# Helical recognition of an ANTAR domain protein

The target is an ANTAR domain-containing protein from Gordonia alkaliphila, and the sequence shown may be only one domain of it.

Target sequence: MRGEHVTNPPSGLAAAPGTCSSAEPAEPADAMDADEVARRRATIERVKGALMFAYRLTPQQAFDLLVWRSQESNVKLYALAAAIEARISDVDLPSEARSSFDRIVHGAHEDVQRR

The site combines helical target residues (F53, A54, Y55, Q60, Q61, D64, L65, W68 and E72) with a short loop (R56, L57 and T58). The binder is a 67-residue minibinder that faces it with two helices.

Starting binder: SNLEREKEALEARLKALQAELEALYAAIEEAEKGDKKKAKKLKKEYKRVLKTHVDTRIKRNKVVAAL

Modelled complex:
Amino acid sequence: MRGEHVTNPPSGLAAAPGTCSSAEPAEPADAMDADEVARRRATIERVKGALMFAYRLTPQQAFDLLVWRSQESNVKLYALAAAIEARISDVDLPSEARSSFDRIVHGAHEDVQRR
Amino acid sequence: SNLEREKEALEARLKALQAELEALYAAIEEAEKGDKKKAKKLKKEYKRVLKTHVDTRIKRNKVVAAL
Repeated sequence: MRGEHVTNPPSGLAAAPGTCSSAEPAEPADAMDADEVARRRATIERVKGALMFAYRLTPQQAFDLLVWRSQESNVKLYALAAAIEARISDVDLPSEARSSFDRIVHGAHEDVQRR
Repeated sequence: SNLEREKEALEARLKALQAELEALYAAIEEAEKGDKKKAKKLKKEYKRVLKTHVDTRIKRNKVVAAL
């Protein structure tokens, strides 16, 4: 059951060097940073979802776009994602797009129920 | 109409770019097992194709908004 589950993005692209130092000396905040790591991951995932919607990208393509723009602008990945997220609410959708999205949101429970 | 034909051409291109991105991603994973110079070359191409894909999506969305 758990064999094929979850894709997991580990190694591929993002091996941070020197991660596993038992850092009680230098980095006690790293253990507390686990909650911060989770919050930053959540910010990045929300922005990936927005990019997937706006550009019809897969999750991996949305992530790669963020990494590319982070590298080109010399801005850290989380900071870029947070800046994008802060401005998403400023985007106005055309009325047809809003209506379509509203129908999706209001009808999704029916798709799950399968009557 | 000219816009509808342009939309269809852009959508066909987007489908091809998506297939190319998936093939490049798989080729990069394979090259990293042994030929890192090839992997580096393929990663440059992947970035170029991803940028082209995003730019092409933006053009397609503008055409649809004009229909």

All structures and binding effects here are computed, not measured, and may be mistaken. Each step edits the parent sequence, meaning the best design so far, and is compared with it. Edits always refer to binder residues.

## 1. H53K and R57L

On helix 2, H53 grazes target R56 and L57. Binder R57 packs against target Y55 and R56, bringing positive charges together. The predicted outcome is a gain of affinity, and both edits are kept.

The pose shifts. K53 hydrogen-bonds to target Q61 and the backbone of target R56, and packs against target L57. The new leucine preserves the arginine's packing, while binder E11 gains a salt bridge to target R56. Relief of repulsion and added hydrogen bonding may both contribute.

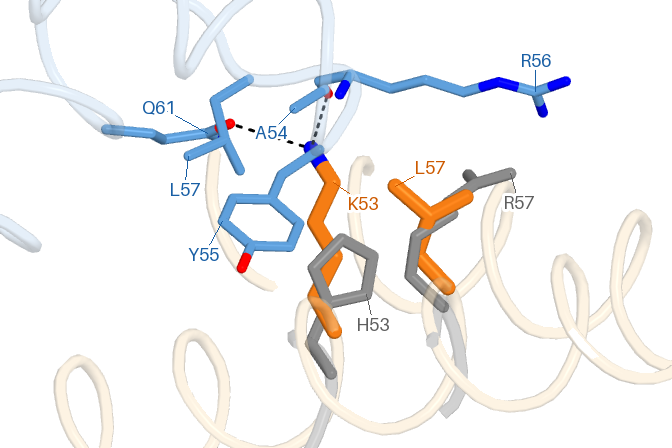
R57L and H53K beside target Y55, R56, L57 and Q61, with old side chains in gray, new ones in orange and target residues in blue. Each close-up shows one of several predicted models, with close polar atoms joined by dashes; some don't hold up in repeat predictions, and the text doesn't count them.

## 2. Q18H, K47V and K53Q

Q18 hydrogen-bonds to target Q61, K47 lies against target W68, and K53 engages the target's loop and Q61. Given these edits, the binder is predicted to bind far worse, so the parent sequence stands.

No reliable pose emerges. Disturbing several contacts at once may be too much, but no single edit can be blamed.

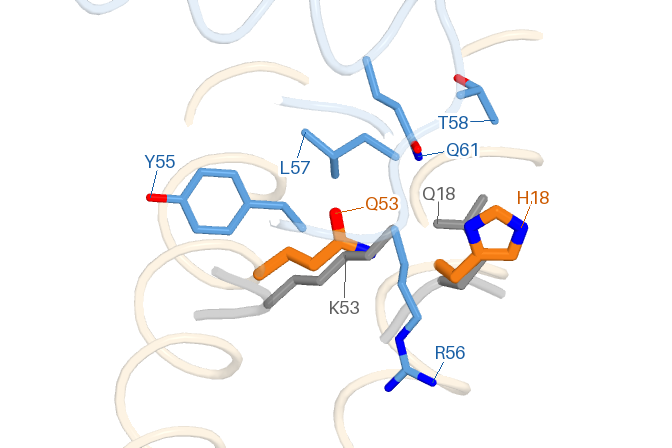
K53Q and Q18H near target Y55, R56, L57, T58 and Q61.

## 3. L14D

L14, on helix 1, only brushes target R56. Against the parent sequence, the variant is computed to bind better, and D14 is carried forward.

The aspartate's contact is equally light, but a negative charge probably suits the neighborhood of an arginine better than a hydrocarbon does. Elsewhere, binder N61 gains a hydrogen bond to the backbone of target A54, and K53 loses its bond to target Q61.

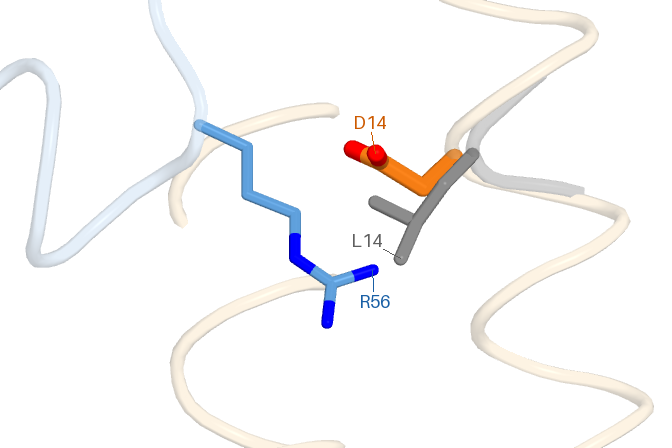
L14D beside target R56.

## 4. K33G

K33, on helix 1, has no lasting contact with the target. The computed verdict on K33G is probably no real difference in affinity, and the edit is set aside.

Glycine makes no steady contact either, although the pose shifts and binder L50 gains packing against target D64. This side chain appears to contribute little to recognition.

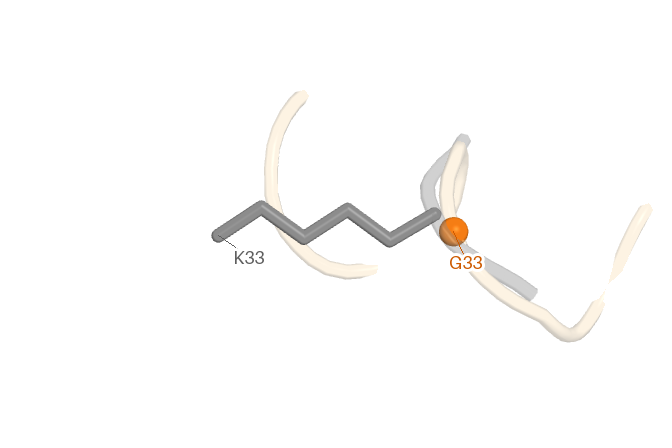
K33G, with the old binder laid onto the new pose and no target residue close enough to draw.

## 5. Q18R, L21E and Y25R

Along helix 1, Q18 hydrogen-bonds to target Q61, L21 skims the same residue, and Y25 skims target Q60. These edits render the binder far weaker in the prediction, and none is kept.

The complex cannot be modelled with confidence. Crowding new charges against a neutral polar patch may be costly, though their separate effects are unknown.

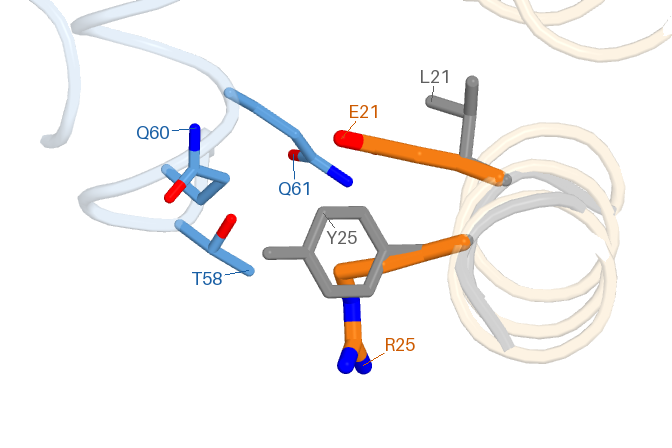
Y25R and L21E near target T58, Q60 and Q61, with the variant laid onto the earlier design's pose.

## 6. Y25Q

Y25 makes only glancing contact with target Q60. In the Y25Q variant, predicted recognition of the target is better, and it becomes the parent sequence.

Q25 hydrogen-bonds to target Q61, while binder N61 loses its bond to target A54. Glutamine amides can both donate and accept hydrogen bonds, so the pairing plausibly offers more than a loosely placed ring.

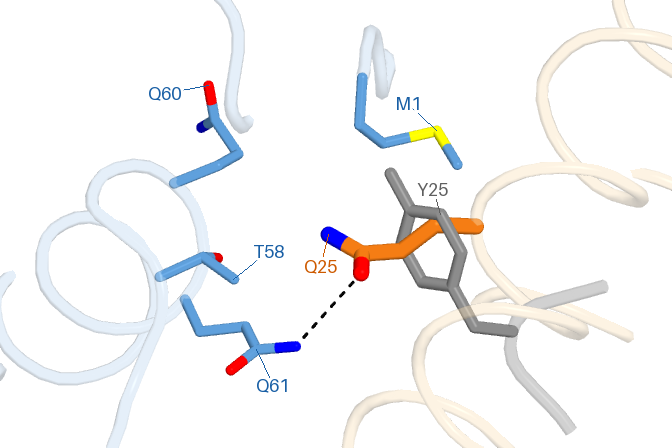
Y25Q near target T58, Q60 and Q61.

## 7. Q25R

Q25 is the hydrogen-bonding partner of target Q61. The predicted outcome of Q25R is a loss of affinity, so glutamine stays.

The pose shifts, and the arginine packs against target Q60 and forms a salt bridge with target D64. An exposed ion pair competes with water, and this one apparently fails to repay the lost amide pairing.

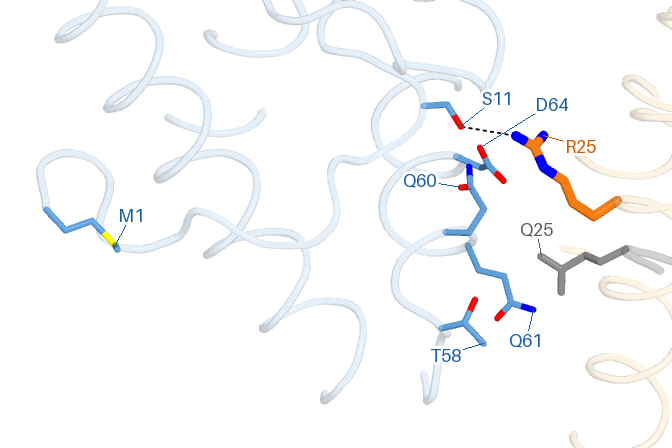
Q25R near target Q60, Q61 and D64.

## 8. E22S, Y46Q and V54A

E22 has no steady partner. Y46 hydrogen-bonds to target D64 and packs against it and target W68, while V54 rests on target Y55 and L65. With these edits the binder is expected to bind far worse, and they are dropped.

No dependable pose is found. Losing the aromatic ring and shrinking the valine probably strips away important packing, but neither change is isolated.

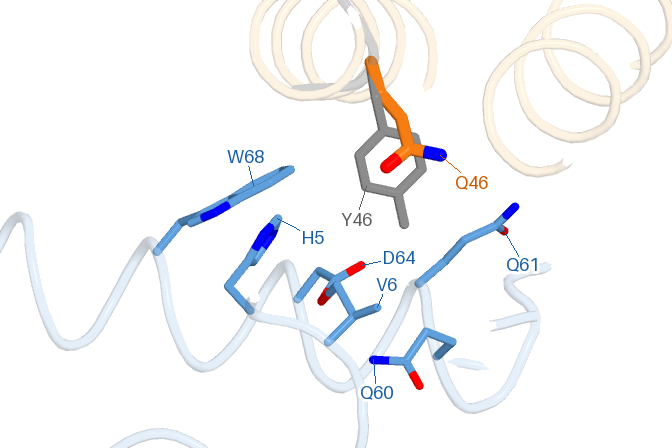
Y46Q near target Q60, Q61, D64 and W68, with the variant laid onto the earlier design's pose.

## 9. R60Y

R60, on helix 2, holds its positive charge close to target R56. Relative to the parent sequence, R60Y is computed to bind about equally well, and R60 remains.

The tyrosine packs against target R56 and hydrogen-bonds to it, and binder N61 regains its backbone bond to target A54. These contacts look favorable and do not explain the unchanged result.

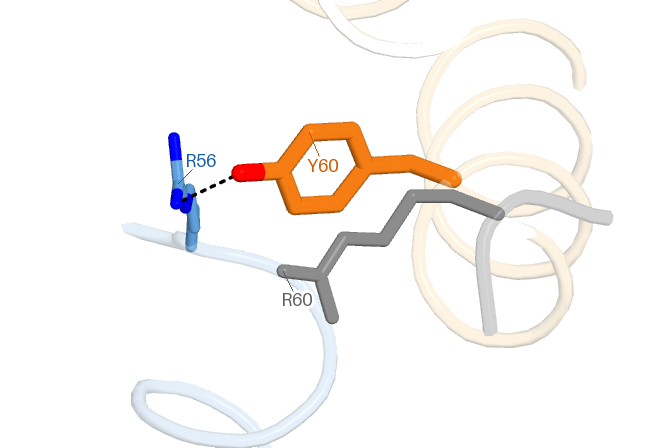
R60Y beside target R56.

## 10. D14L, E29K and K53Y

D14 lightly touches target R56, and E29 has no stable contact. K53 hydrogen-bonds to the backbone of target Y55 and R56 and packs against target L57. The computed reading is a probable loss in affinity, so the parent sequence is retained.

Y53 reproduces the lysine's contacts, L14 still grazes target R56, and K29 stays unengaged. Undoing the charge added in step 3 is a plausible cause, though the other edits may share responsibility.

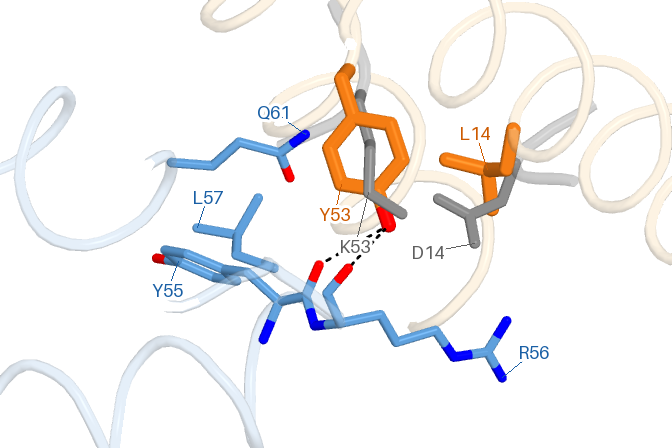
K53Y and D14L near target Y55, R56, L57 and Q61.

## 11. L21Y and E29S

L21 sits in marginal contact with target Q61, and E29 has no regular partner. The pair renders the binder much less potent in the prediction and is discarded.

The variant yields no trustworthy pose. Tyrosine may be too bulky beside target Q61, although serine, a weaker helix former than glutamate, could also matter.

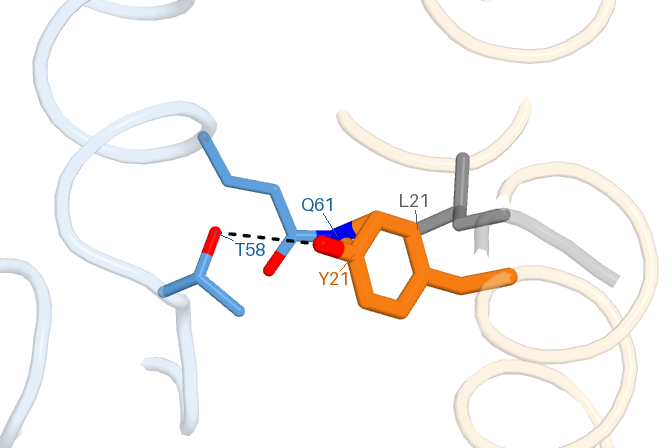
L21Y near target T58 and Q61.

## 12. D14E and E32R

D14 is at the edge of contact with target R56, while E32 makes no persistent contact. In this variant, predicted recognition is poorer, and neither edit is adopted.

E14 forms a salt bridge with target R56, and R32 remains unengaged. The contacts do not account for the loss, which could come from either edit.

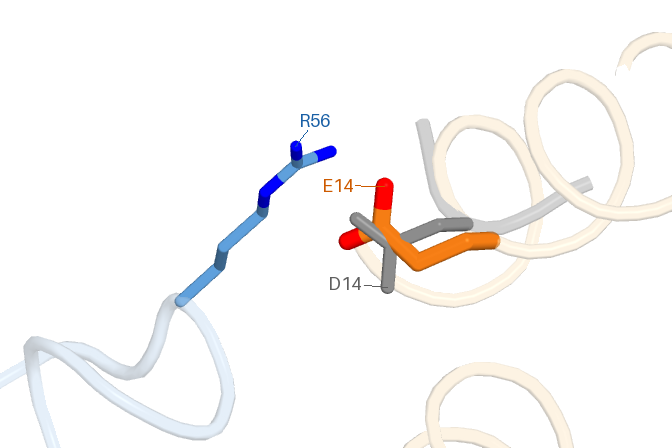
D14E beside target R56.

## 13. R13K

R13, on helix 1, has no steady contact with the target. The predicted outcome of R13K is essentially no change in affinity, and the parent sequence stays.

Lysine likewise finds no partner. Conserving the charge at a position outside the interface presumably changes little that the target encounters.

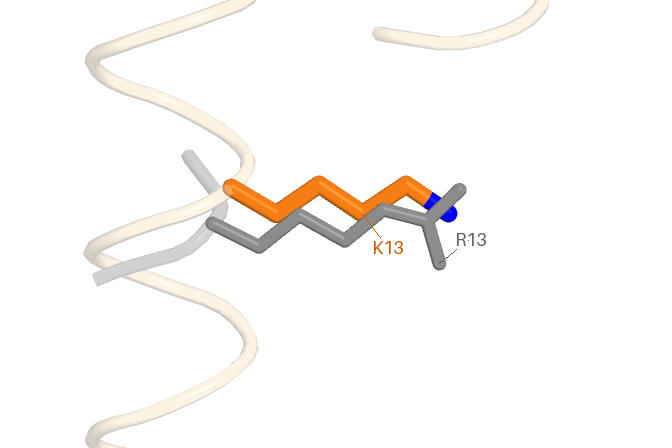
R13K, with no target residue close enough to draw.

## 14. L21V, V54I and N61Y

L21 brushes target Q61, V54 packs against target Y55 and L65, and binder N61 just reaches target A54. Given these edits, the binder is predicted to bind better, and all three are carried forward.

V21 packs against target Q61, I54 extends its packing to target L57, and Y61 hydrogen-bonds to the backbone of target A54. Binder D14 gains a salt bridge to target R56, while K53 stops packing against target L57. A closer fit is the likely reason, with the credit undivided among the edits.

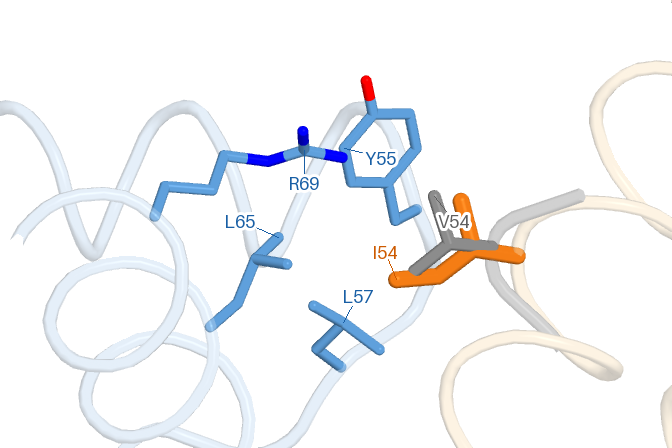
V54I among target Y55, L57, L65 and R69.

## 15. I28W

I28, on helix 1, makes no sustained target contact. Compared with the parent sequence, I28W is computed to bind worse and is rejected.

The tryptophan gains no steady contact, so the interface offers no explanation. Its large ring might disturb the binder's own packing.

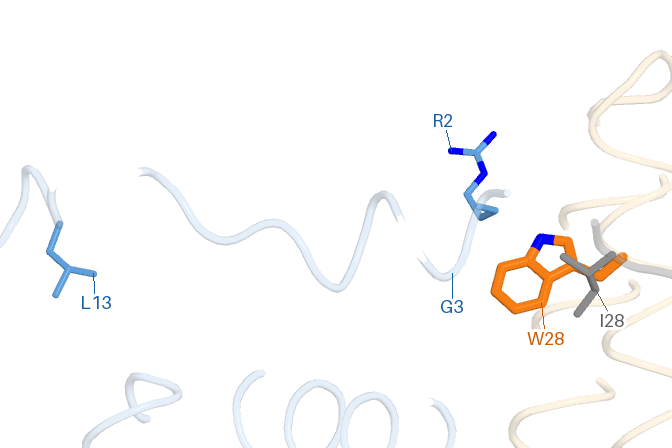
I28W near target R2, G3 and L13.

## 16. E11W, Y46H and R60I

E11 forms a salt bridge with target R56, and R60 lies near that same positive charge. Y46 hydrogen-bonds to target D64 and packs against it and target W68. The computed verdict is a probable large loss in affinity, and the edits are dropped.

No convincing pose results. Removing the salt bridge and the tyrosine together may loosen both ends of the interface, though individual costs cannot be assigned.

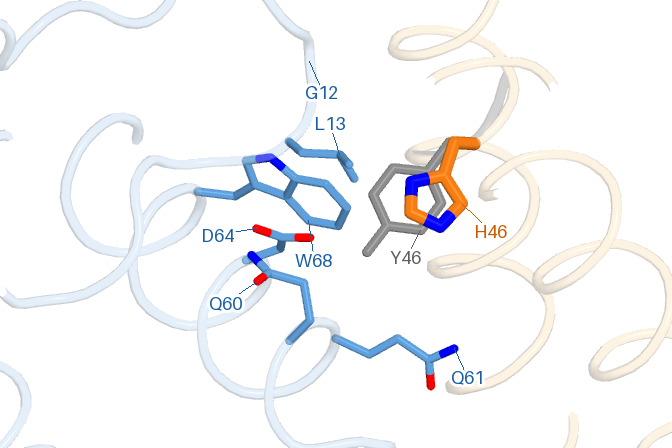
Y46H near target Q60, Q61, D64 and W68, with the variant laid onto the earlier design's pose.

## 17. E11V

E11 pairs its charge with target R56. E11V renders the binder less potent in the prediction, so glutamate is retained.

Valine makes no lasting contact. Binder D14 also loses its salt bridge to target R56, and K53 its bond to the backbone of target Y55. E11 thus seems to hold the arginine and its loop in place for other partners.

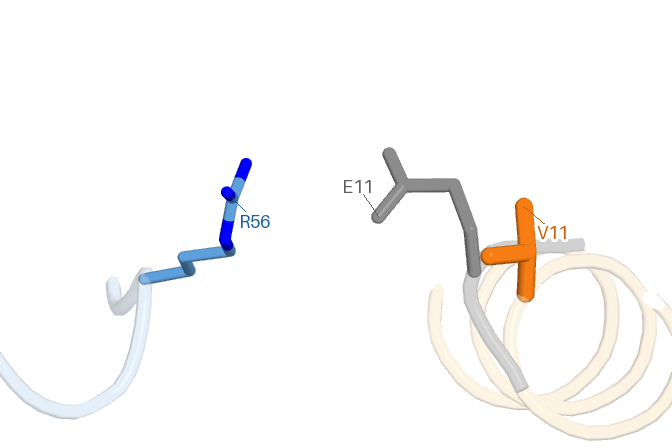
E11V beside target R56.

## 18. Q18D, K53E and L57V

Q18 grazes target R56, T58 and Q61. K53 hydrogen-bonds to the backbone of target Y55 and R56, and binder L57 packs against both. In this variant, predicted recognition is far poorer, and the parent sequence stands.

D18 and E53 have no steady contacts, and V57 reaches only target Y55. Binder Y61 gains packing against target A54, but the E11 salt bridge disappears. Glutamate cannot donate hydrogen bonds to backbone carbonyls as lysine can, which may combine with the shorter valine to release the loop.

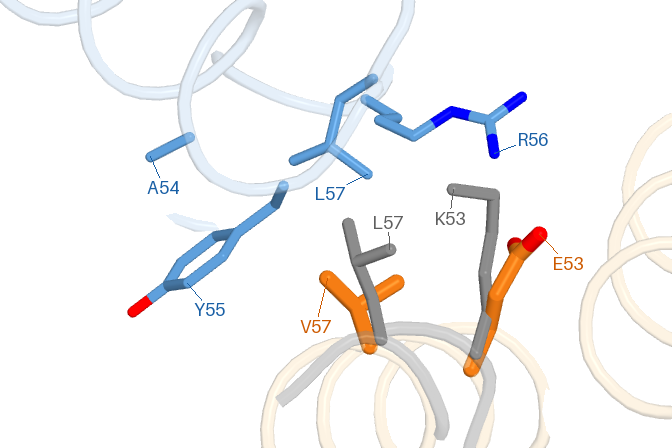
L57V and K53E near target A54, Y55, R56 and L57.

## 19. K47V

K47 lies against target W68 and forms a salt bridge with target E72. The predicted outcome of K47V is a loss of affinity, and lysine stays.

Valine still touches target W68 but cannot pair with target E72. Binder K51 and K53 gain packing, while Y46 and L50 lose it against target W68, and I54 against target L57. Lysine's length and charge probably help seat helix 2.

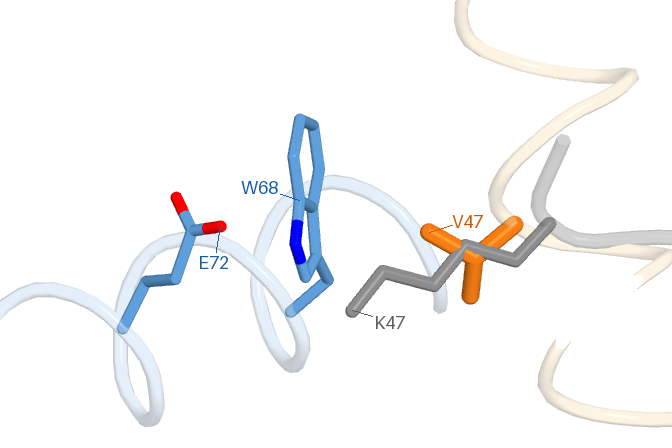
K47V beside target W68 and E72.

## What the target wants from a binder

The best design comes from step 14 and carries L14D, L21V, Y25Q, H53K, V54I, R57L and N61Y. It is predicted to bind far better than the starting binder, with a confidently modelled interface.

Final binder: SNLEREKEALEARDKALQAEVEALQAAIEEAEKGDKKKAKKLKKEYKRVLKTKIDTLIKRYKVVAAL

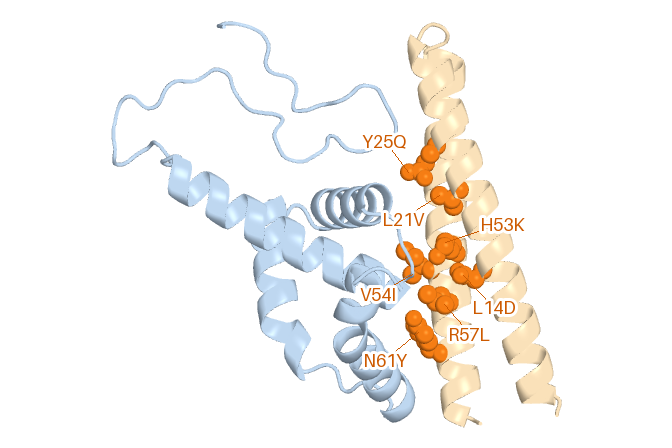
The final complex, with the target in pale blue, the binder in pale orange and side chains that differ from the start as orange spheres.

On helix 1, the predictions favor acidic E11 and D14 facing target R56. Against target Q61, they favor neutral Q25 and, on the evidence of combined edits only, compact V21.

On helix 2, they favor nonpolar I54, L57 and I58 around target Y55, with hydrogen-bond donors K53 and Y61 addressing the target's backbone. Binder Y46 and L50 pack against target W68, and Y46 also bonds to target D64. Long, basic K47 and K51 meet target E72. Several of these preferences rest on grouped edits or modelled contacts alone.

The predictions argue against valine at binder positions 11 and 47, arginine at 25 and tryptophan at 28. Less directly, they discourage replacing Y46, shrinking residues 54 or 57, placing an acid at 53, or adding bulk or charge at 21. A new salt bridge or hydrogen bond does not by itself ensure better predicted binding.